# Design review: an antibody Fv against a TIGR03757 family protein

The target is a TIGR03757 family integrating conjugative element protein from Pseudomonadota, and the binder is an antibody Fv with a heavy chain (HC) and a light chain (LC).

Target sequence: MLVVTDSRHPVQAPAGVRIIELDQATRIEVELAAHLPADPQQAAALVRQRLHDGGEALQRRIGHAYQGVADAWGLGIAKIPAVVVDRRYVVYGEPDVPRAVARINAYRSTQP

Starting design: VH: QVQLQQPGAELVKPGASVKLSCKASGYTFTFYNIHWVKQRPGHGLEWIGEIMLPFGLGNYNEKIQKKATLTADKSSSTAFMQLSSLTSEDSAVYYCARAFWYPYFDVWGAGTTVTVSS VL: DILLTQSPAILSVSPGERVSFSCRASQSVSNDLHWYQQRTNGSPRLLIKYASRSESGIPSRFSGSGSGTDFTLSINSVESEDIANYYCQQSYSDTYTFGSGTKLEIK

Co-folded model of the target and the binder:
Amino acid sequence: MLVVTDSRHPVQAPAGVRIIELDQATRIEVELAAHLPADPQQAAALVRQRLHDGGEALQRRIGHAYQGVADAWGLGIAKIPAVVVDRRYVVYGEPDVPRAVARINAYRSTQP
Amino acid sequence: QVQLQQPGAELVKPGASVKLSCKASGYTFTFYNIHWVKQRPGHGLEWIGEIMLPFGLGNYNEKIQKKATLTADKSSSTAFMQLSSLTSEDSAVYYCARAFWYPYFDVWGAGTTVTVSS
Amino acid sequence: DILLTQSPAILSVSPGERVSFSCRASQSVSNDLHWYQQRTNGSPRLLIKYASRSESGIPSRFSGSGSGTDFTLSINSVESEDIANYYCQQSYSDTYTFGSGTKLEIK
Repeated sequence: MLVVTDSRHPVQAPAGVRIIELDQATRIEVELAAHLPADPQQAAALVRQRLHDGGEALQRRIGHAYQGVADAWGLGIAKIPAVVVDRRYVVYGEPDVPRAVARINAYRSTQP
Repeated sequence: QVQLQQPGAELVKPGASVKLSCKASGYTFTFYNIHWVKQRPGHGLEWIGEIMLPFGLGNYNEKIQKKATLTADKSSSTAFMQLSSLTSEDSAVYYCARAFWYPYFDVWGAGTTVTVSS
Repeated sequence: DILLTQSPAILSVSPGERVSFSCRASQSVSNDLHWYQQRTNGSPRLLIKYASRSESGIPSRFSGSGSGTDFTLSINSVESEDIANYYCQQSYSDTYTFGSGTKLEIK
């Protein structure tokens, strides 16, 4: 089970549920691009310095952000928030994750 | 498959300019940086510069004379390097290479051989 | 600029032998040191990133070690397909540099 959302659509999820935030990569870009000098070469140097200073923690943050976008695309997620069960059942627009799961379970119990 | 496609060869005259292309496929072009690397026989590999596509910024090797202008066309997923005022010292193989946000180069083009000859 | 000195310029070994490539930096580059293989008429291929992390799809006989100024690439049992030039590259500074390369030959 996983949840696909962004920072503008908070969800109520139990501990241990994987949450993909689709805007995480953009938020990291904004952080790295904050207050850049006008000279393009100096701006590039500052972004490089910030990437270096962020160390392994920043490297993991960036990797997770882009992996999340790829995973959501692979699942065909059309809207957010989305609660996905068994990579097959999806509920859109329900930020209460236990309630979304209950709706999926109710739907499944009506199937042959 | 992730690929960077470069034309094989360019023959140009001294004093002219050439624009080398690097067409990306198999991945999201704007998520990665594109670097350019020069290789002359007997001189090894020399980093020329990069386009940081996520940030829209160029970064050039300040130690060498600037001959290169780096651009990209997002709609065609193509990076370009224009080399100007060519001399025989610019005869080399020029590679484009992909890096994520950190500069180790995980995918390379096959290189374009530029020959500057009268 | 950070100078990367690779030694020796040529390594000549028999198939199945262990071989080690040396890269020394003129100043500390922490672990921001990467290794590439370039076969004749080929483009470079990333082998090792951050001194010791293998790139996906690289044979397990390749390994890297070191930090700071002294780095080693090793092949624990050389195969004929390993005939190539090997380059180190640092990404510690804003101007990335490559070593001069070591050519591997098989006797």

Structures and binding effects here are all computed estimates, and experiments would be needed to confirm them. Numbering runs sequentially along each chain as shown.

## 1. HC E50V with HC Y102I

This design combined E50V in CDR-H2 with Y102I in CDR-H3. Predicted affinity fell sharply, and the starting design remained the parent. In the parent, HC Glu50 formed a salt bridge with target Arg48. HC Tyr102 hydrogen-bonded through its side chain to the backbone of target Leu51 and packed against target Leu51, Gln59 and Ile62. With both swaps, the model gave no reliable placement for either residue. Valine cannot pair with a positive charge, which probably contributed, but the two swaps were not separated.

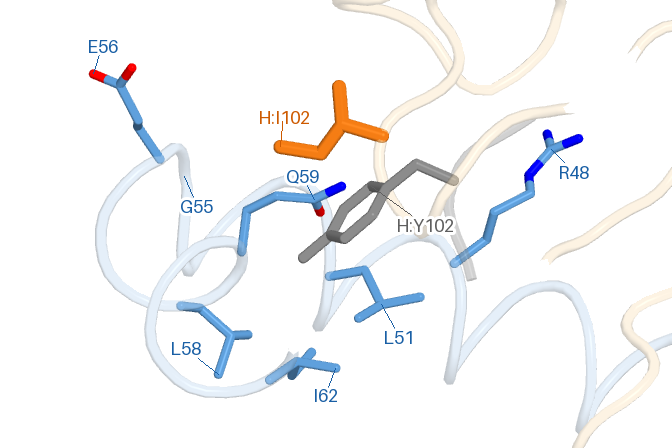
Close-up of HC Y102I with target Leu51, Gln59 and Ile62 among the residues drawn; the old side chain is gray, the new one orange and the target blue. In every panel, a dashed line is a polar contact in that particular model; the text goes by what most predictions agree on, which may be fewer bonds.

## 2. HC G58S with LC Y96D

Here G58S in CDR-H2 was paired with Y96D in CDR-L3. Predicted affinity was essentially unchanged, so the parent stayed. HC Gly58 sat near target Pro40, Gln41 and Ala44 without firm contact, and serine did the same. LC Tyr96 had hydrogen-bonded to target Arg48; LC Asp96 formed a salt bridge with it instead. LC Ser93 added a backbone hydrogen bond to Arg48 and LC Asp94 packed on target Ala45, while HC Met52 lost its packing on Arg48 and HC Trp101 its backbone hydrogen bond there. Gains and losses around that arginine may have offset each other.

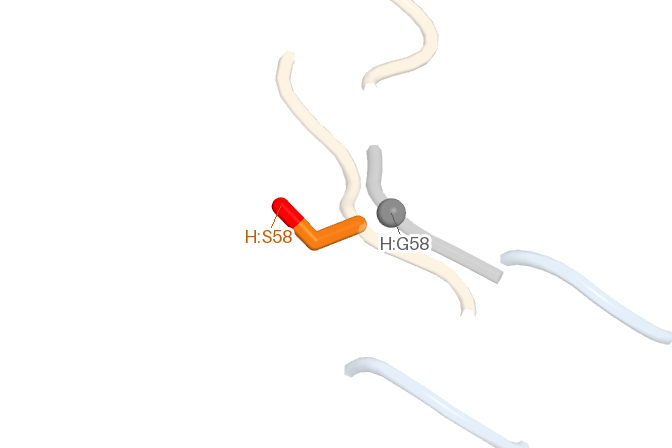
Close-up of HC G58S, where no target residue is close enough to be drawn.

## 3. HC F55W

This design made one swap in CDR-H2, F55W. The predicted effect was neutral, and the parent was kept. HC Phe55 packed on target Glu29, Leu32 and Val47. Tryptophan kept all three and added a side-chain hydrogen bond to the backbone of Glu29. Nearby, HC Pro54 gained packing on Glu29 and LC Asp94 on target Arg48. Against that, HC Asn59 no longer packed on target Ala44, the HC Tyr60 backbone lost its hydrogen bond to target Gln41, and LC Asp32 lost its hydrogen bond to target His52. One large aromatic seems to have substituted for another at little net cost.

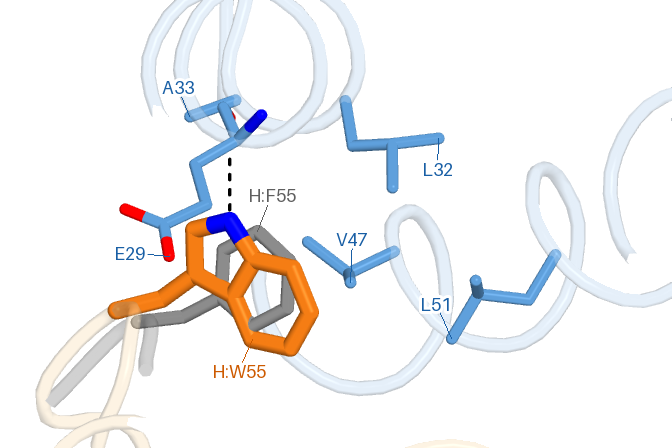
Close-up of HC F55W with target Glu29, Leu32 and Val47 among the residues drawn.

## 4. HC N33D

The single swap was N33D in CDR-H1. Predicted affinity rose clearly, and this design became the new parent. HC Asn33 had been close to target Arg48 without making a firm contact. HC Asp33 formed a salt bridge with it, joining HC Glu50, which already paired with the same arginine. The likely reason is charge: an acid complements Arg48 in a way that neutral asparagine cannot.

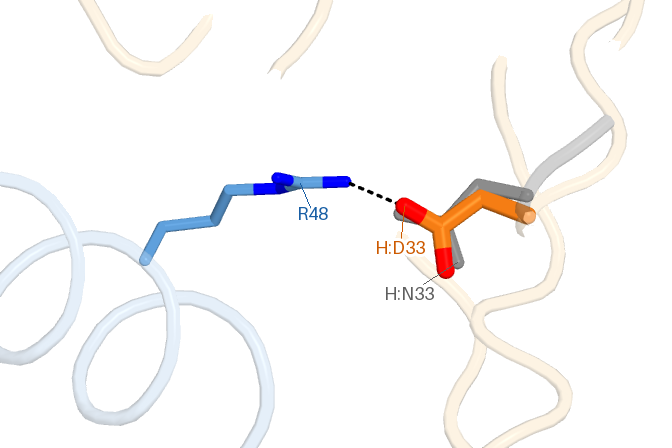
Close-up of HC N33D beside target Arg48.

## 5. HC F55K

The swap, F55K, returned to CDR-H2. Its predicted effect was strongly negative, and the N33D design stayed the parent. HC Phe55 had packed on target Glu29, Leu32 and Val47. Once it was lysine, the model could not place the residue dependably against the target. A charged, flexible chain is probably a poor replacement for an aromatic ring resting on leucine and valine, even with an acidic glutamate close by.

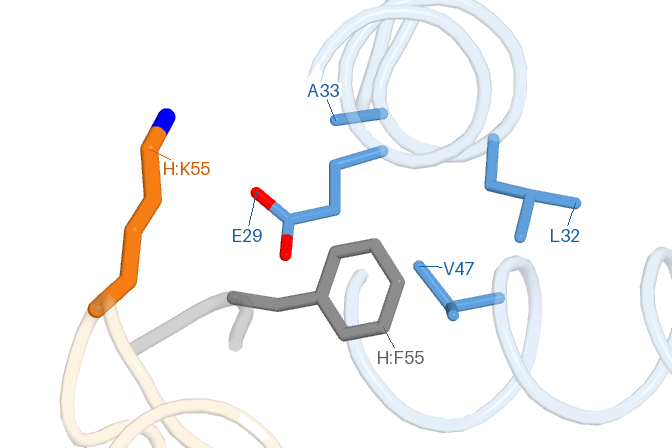
Close-up of HC F55K laid onto the earlier design's pose, with target Glu29, Leu32 and Val47 among the residues drawn.

## 6. LC R53N

This design changed CDR-L2 through R53N. Predicted affinity hardly moved, and the parent was retained. In this parent, LC Arg53 lay near target Gln59 but made no firm contact. LC Asn53, shorter and uncharged, had no lasting contact with the target at all. The neutral result fits a position that had little interaction to lose.

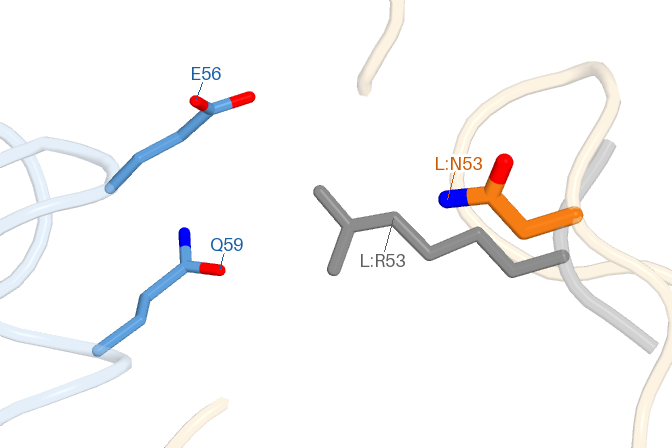
Close-up of LC R53N with target Glu56 and Gln59.

## 7. HC E50Q with HC W101A

Two swaps were made together, E50Q in CDR-H2 and W101A in CDR-H3. Predicted affinity dropped by a large margin, leaving the parent in place. HC Glu50 gave up its salt bridge with target Arg48, and glutamine merely sat near that residue. HC Trp101 had packed on target Ile28, Glu29, Leu32, Leu51, Ile62 and Tyr66, with a backbone hydrogen bond to Arg48; alanine only approached Leu51 and Ile62. HC Phe100 gained packing on target Gly63, and HC Tyr102 exchanged packing on Ile62 for a side-chain hydrogen bond to the backbone of Leu51. Losing a charge pair and a broad aromatic surface probably outweighed those gains, though the share owed to each swap is unknown.

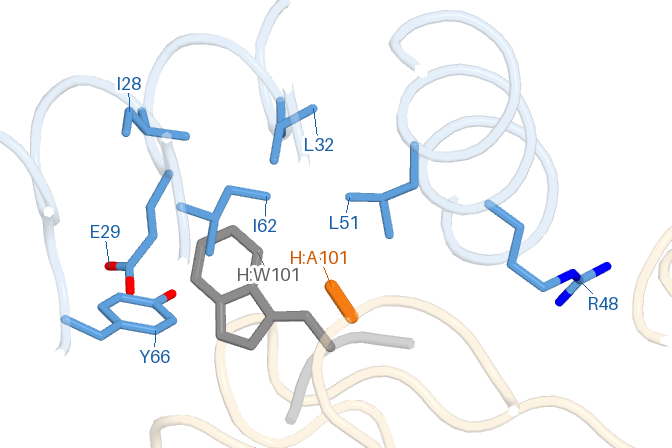
Close-up of HC W101A with target Ile28, Leu32, Leu51 and Ile62 among the residues drawn.

## 8. HC P54A with HC Y102L

This design joined P54A in CDR-H2 to Y102L in CDR-H3. The predicted effect was clearly positive, and the design became the parent. HC Pro54 had been near target Glu29 without firm contact; alanine was similarly loose, near Glu29 and target Tyr66. HC Tyr102 had packed on target Leu51, Gln59 and Ile62, whereas leucine packed on target Gly55, Glu56 and Gln59. HC Leu57 also gained packing on target Val47, and HC Phe100 gained both packing on Gln59 and a backbone hydrogen bond to it. The smaller side chain at 102 may have let its neighbors settle closer, but this pair alone cannot assign the credit.

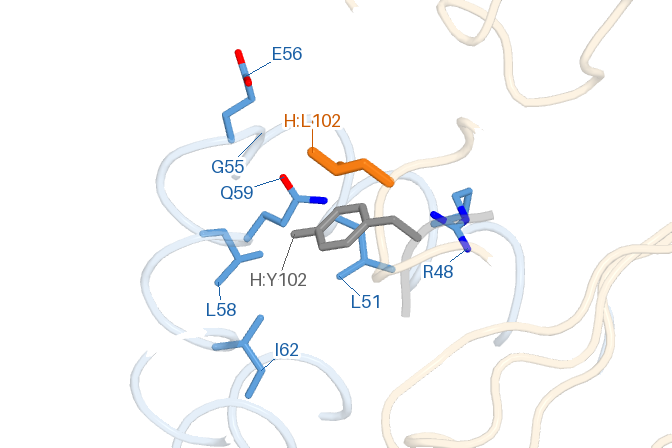
Close-up of HC Y102L with target Gly55, Glu56 and Gln59 among the residues drawn.

## 9. HC F55W

F55W in CDR-H2 was tried again, now on the changed parent. Predicted affinity again came out level, and the parent did not change. HC Phe55 packed on target Glu29, Leu32 and Val47. HC Trp55 held those contacts, reached target Leu51 as well, and made a side-chain hydrogen bond to the backbone of Glu29. HC Trp101 also gained packing on target Leu58. Why these additions brought no predicted benefit is not evident from the contacts.

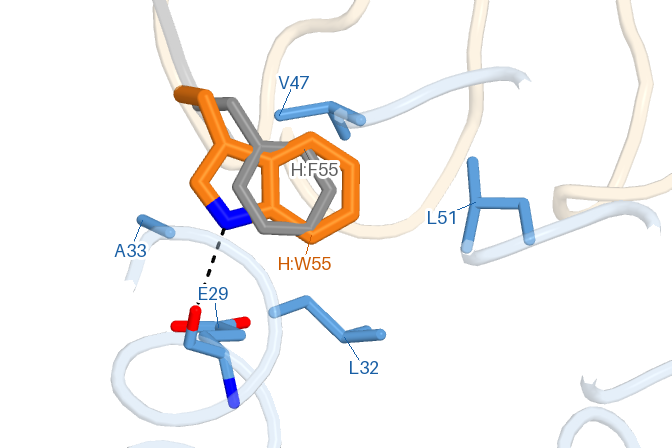
Close-up of HC F55W on the later parent, with target Glu29, Leu32, Val47 and Leu51 among the residues drawn.

## 10. LC R53K

The swap was R53K in CDR-L2. It made no real difference to predicted affinity, and the parent carried on. In this parent, LC Arg53 formed a salt bridge with target Glu56, and LC Lys53 formed one too. Keeping the positive charge probably explains the even result.

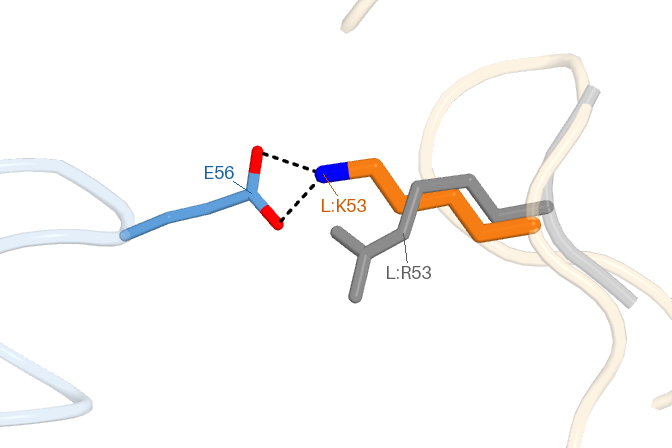
Close-up of LC R53K beside target Glu56.

## 11. HC G58N

This design placed asparagine in CDR-H2 through G58N. The predicted effect was about nil, so the parent held. HC Gly58 had hovered near target Pro40, Gln41 and Ala44; HC Asn58 stayed loosely near Ala44 alone. Elsewhere, HC Phe55 gained packing on target Leu51, while HC Asn59 lost its hydrogen bond to Gln41. With no firm contact before or after, residue 58 itself appears to have had little influence.

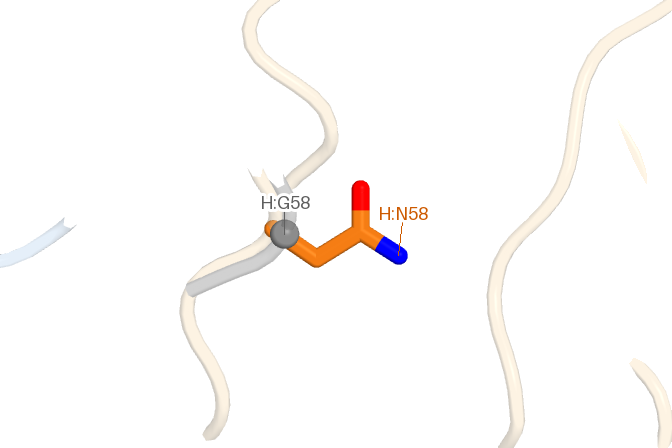
Close-up of HC G58N, where no target residue is close enough to be drawn.

## 12. HC F31H

The swap was F31H in CDR-H1. Predicted affinity rose clearly, and this design became the parent. Both HC Phe31 and HC His31 packed on target Tyr66, so the direct contact was preserved with a smaller, more polar aromatic ring. HC Phe55 gained packing on target Leu51, and HC Trp101 on target Leu58. Those additions may have helped, but the contacts do not fully explain the gain.

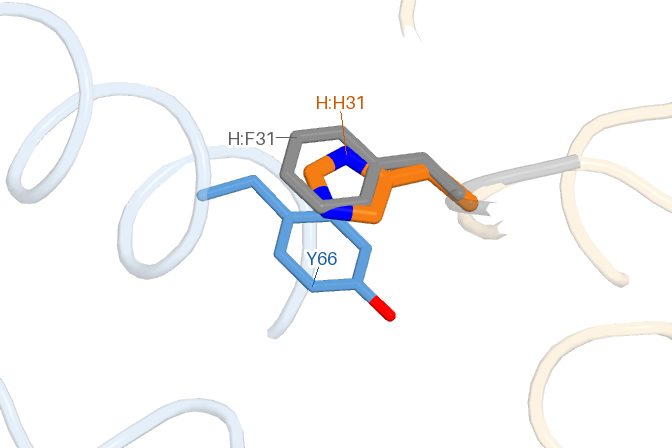
Close-up of HC F31H beside target Tyr66.

## 13. HC L102Y

This design put tyrosine back in CDR-H3 through L102Y. Predicted affinity fell steeply, and the parent stood. HC Leu102 had packed on target Gly55, Glu56 and Gln59. HC Tyr102 packed on target Leu51, Gln59 and Ile62, with a side-chain hydrogen bond to the backbone of Leu51. HC Met52 gained packing on target Arg48 and HC Trp101 on target Tyr66. In return, HC Phe55 lost Leu51, HC Leu57 lost target Val47, and the HC Phe100 backbone lost its hydrogen bond to Gln59. The bulkier, more polar side chain probably disturbed its neighbors more than its own hydrogen bond repaid. Because it was a lone swap, it isolates the value of leucine in this parent.

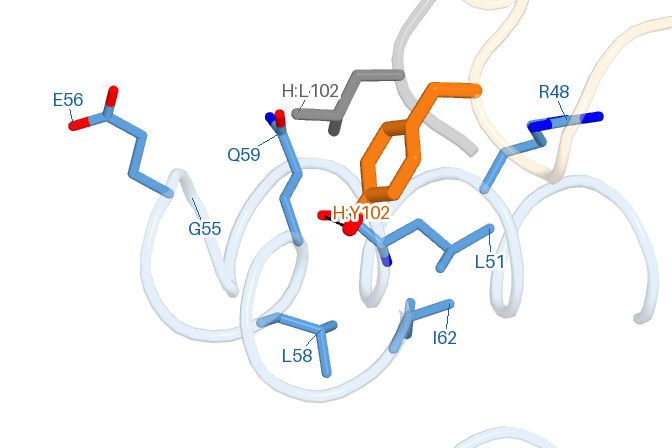
Close-up of HC L102Y with target Leu51, Gly55, Glu56, Gln59 and Ile62 among the residues drawn.

## 14. LC D32W

The swap was D32W in CDR-L1. Predicted affinity stayed about where it was, as did the parent. LC Asp32 had hydrogen-bonded to target His52; LC Trp32 packed on that histidine instead, and the LC Tyr92 backbone gained a hydrogen bond to it. One kind of contact with His52 seems to have stood in for another.

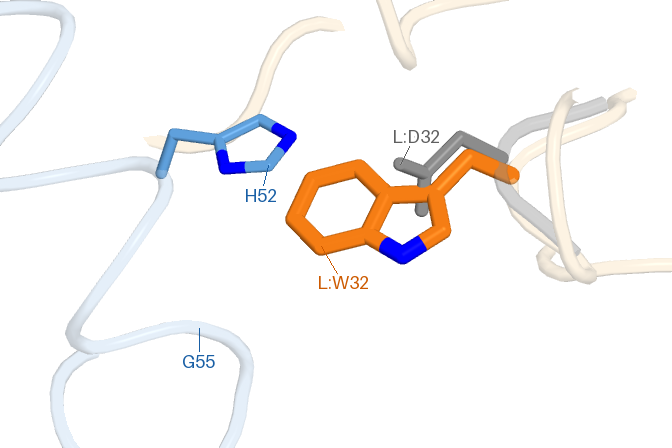
Close-up of LC D32W with target His52 and Gly55.

## 15. HC F55P with HC F100V

F55P in CDR-H2 and F100V in CDR-H3 were made together. The predicted effect was heavily negative, and the parent was unchanged. HC Phe55 had packed on target Glu29, Leu32, Val47 and Leu51. HC Phe100 had packed on target Gln59, Ile62, Gly63 and Tyr66, with a backbone hydrogen bond to Gln59. Neither replacement could be positioned reliably in the model. Losing two aromatic rings from a largely greasy surface is a plausible cause, but the swaps cannot be judged separately.

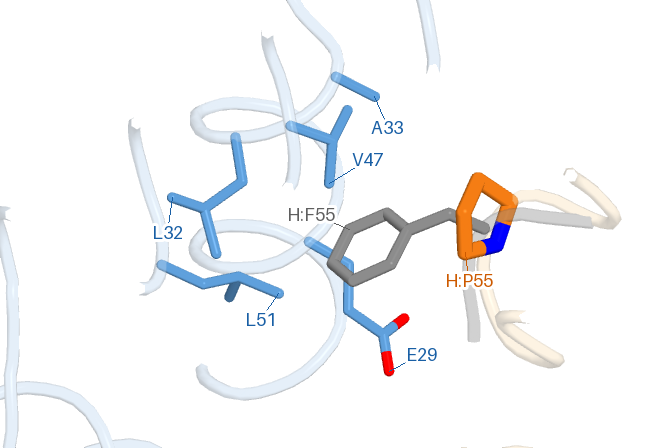
Close-up of HC F55P laid onto the earlier design's pose, with target Glu29, Leu32, Val47 and Leu51 among the residues drawn.

## 16. HC L57Y with LC R53N

This design paired L57Y in CDR-H2 with R53N in CDR-L2. Predicted affinity was nearly identical, and the parent remained. HC Leu57 had packed on target Ala43, Ala44 and Val47; HC Tyr57 kept both alanines but traded Val47 for target Leu36. LC Arg53 gave up its salt bridge with target Glu56, and asparagine only sat nearby. HC Met52 gained packing on target Arg48. The new packing may have balanced the lost charge pair, though small opposing effects could be hidden in the combination.

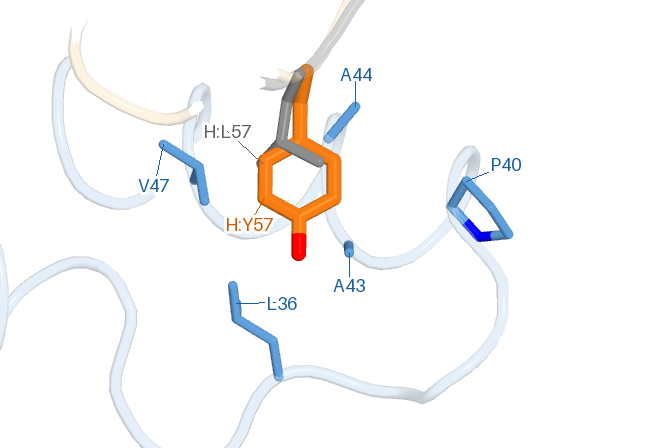
Close-up of HC L57Y with target Leu36, Ala43, Ala44 and Val47 among the residues drawn.

## 17. HC F100K with LC D32T

F100K in CDR-H3 was combined with D32T in CDR-L1. Predicted affinity fell far below the parent, which was kept. HC Phe100 had packed on target Gln59, Ile62, Gly63 and Tyr66 and hydrogen-bonded to Gln59 through its backbone, while LC Asp32 had hydrogen-bonded to target His52. Neither new residue had a dependable modelled position. Placing a charge where an aromatic ring met Ile62 and Tyr66 is the likelier problem, since LC position 32 had accepted tryptophan, but the pair leaves this unproven.

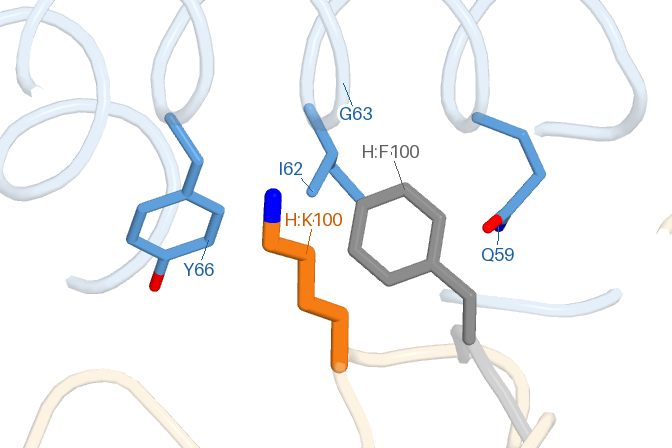
Close-up of HC F100K with target Gln59, Ile62, Gly63 and Tyr66.

## 18. LC Y92Q

The swap was Y92Q in CDR-L3. Predicted affinity was much the same, and the parent was not replaced. LC Tyr92 had been near target His52 without firm contact, and LC Gln92 was placed just as loosely. There was little interaction at this position to gain or lose.

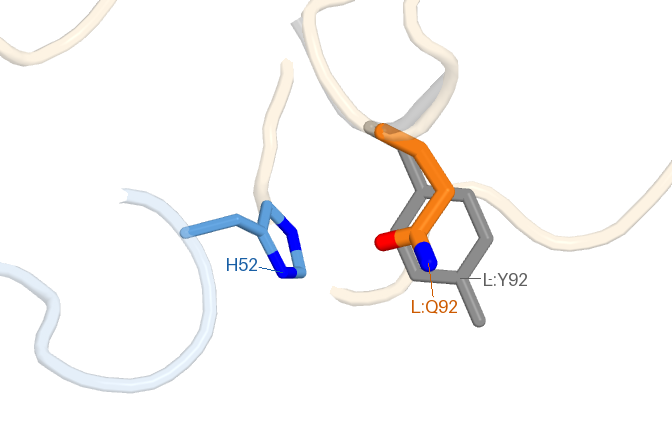
Close-up of LC Y92Q beside target His52.

## The best design

The overall best was the design from trial 12, carrying HC F31H, N33D, P54A and Y102L. Its predicted affinity was far above that of the starting design.

Final design: VH: QVQLQQPGAELVKPGASVKLSCKASGYTFTHYDIHWVKQRPGHGLEWIGEIMLAFGLGNYNEKIQKKATLTADKSSSTAFMQLSSLTSEDSAVYYCARAFWLPYFDVWGAGTTVTVSS VL: DILLTQSPAILSVSPGERVSFSCRASQSVSNDLHWYQQRTNGSPRLLIKYASRSESGIPSRFSGSGSGTDFTLSINSVESEDIANYYCQQSYSDTYTFGSGTKLEIK

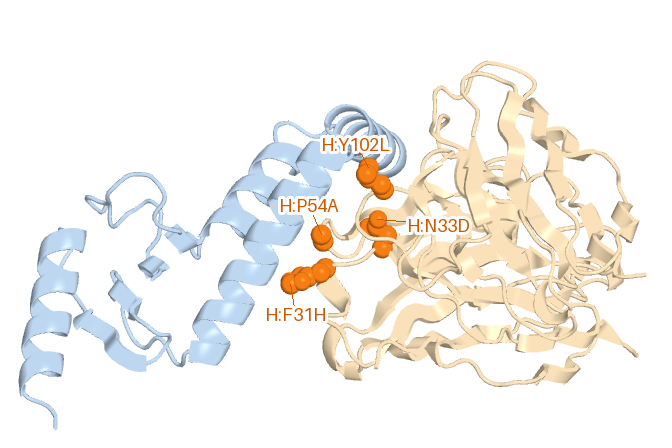
The whole final complex, with the target pale blue, the binder pale orange and the side chains that differ from the start shown as orange spheres.

## What this target wants from a binder

The predictions favor acids facing target Arg48. HC Asp33 earned its place as a lone swap. HC Glu50 looks worth keeping, although its two neutral replacements were tested only alongside other swaps.

They also favor broad, greasy packing from the heavy chain. HC position 55 wants a large aromatic, with phenylalanine and tryptophan about equal and lysine strongly disfavored. HC Phe100 and HC Trp101 cover much of the surface around target Leu51, Ile62 and Tyr66 and are best left alone, though every test of them came in a pair. At HC 102, leucine is strongly preferred to tyrosine in the later parent; isoleucine was seen only beside E50V, so it remains open. At HC 31, histidine is favored over phenylalanine for reasons the contacts leave partly unclear.

Other positions look more forgiving. HC 58 and LC 32, 53 and 92 accepted single swaps with little predicted change, and HC 57 and LC 96 did so within pairs. These are reasonable places to adjust other properties. The changes to avoid are those that remove negative charge opposite Arg48, or put a charge or a much smaller side chain where the heavy-chain aromatics pack.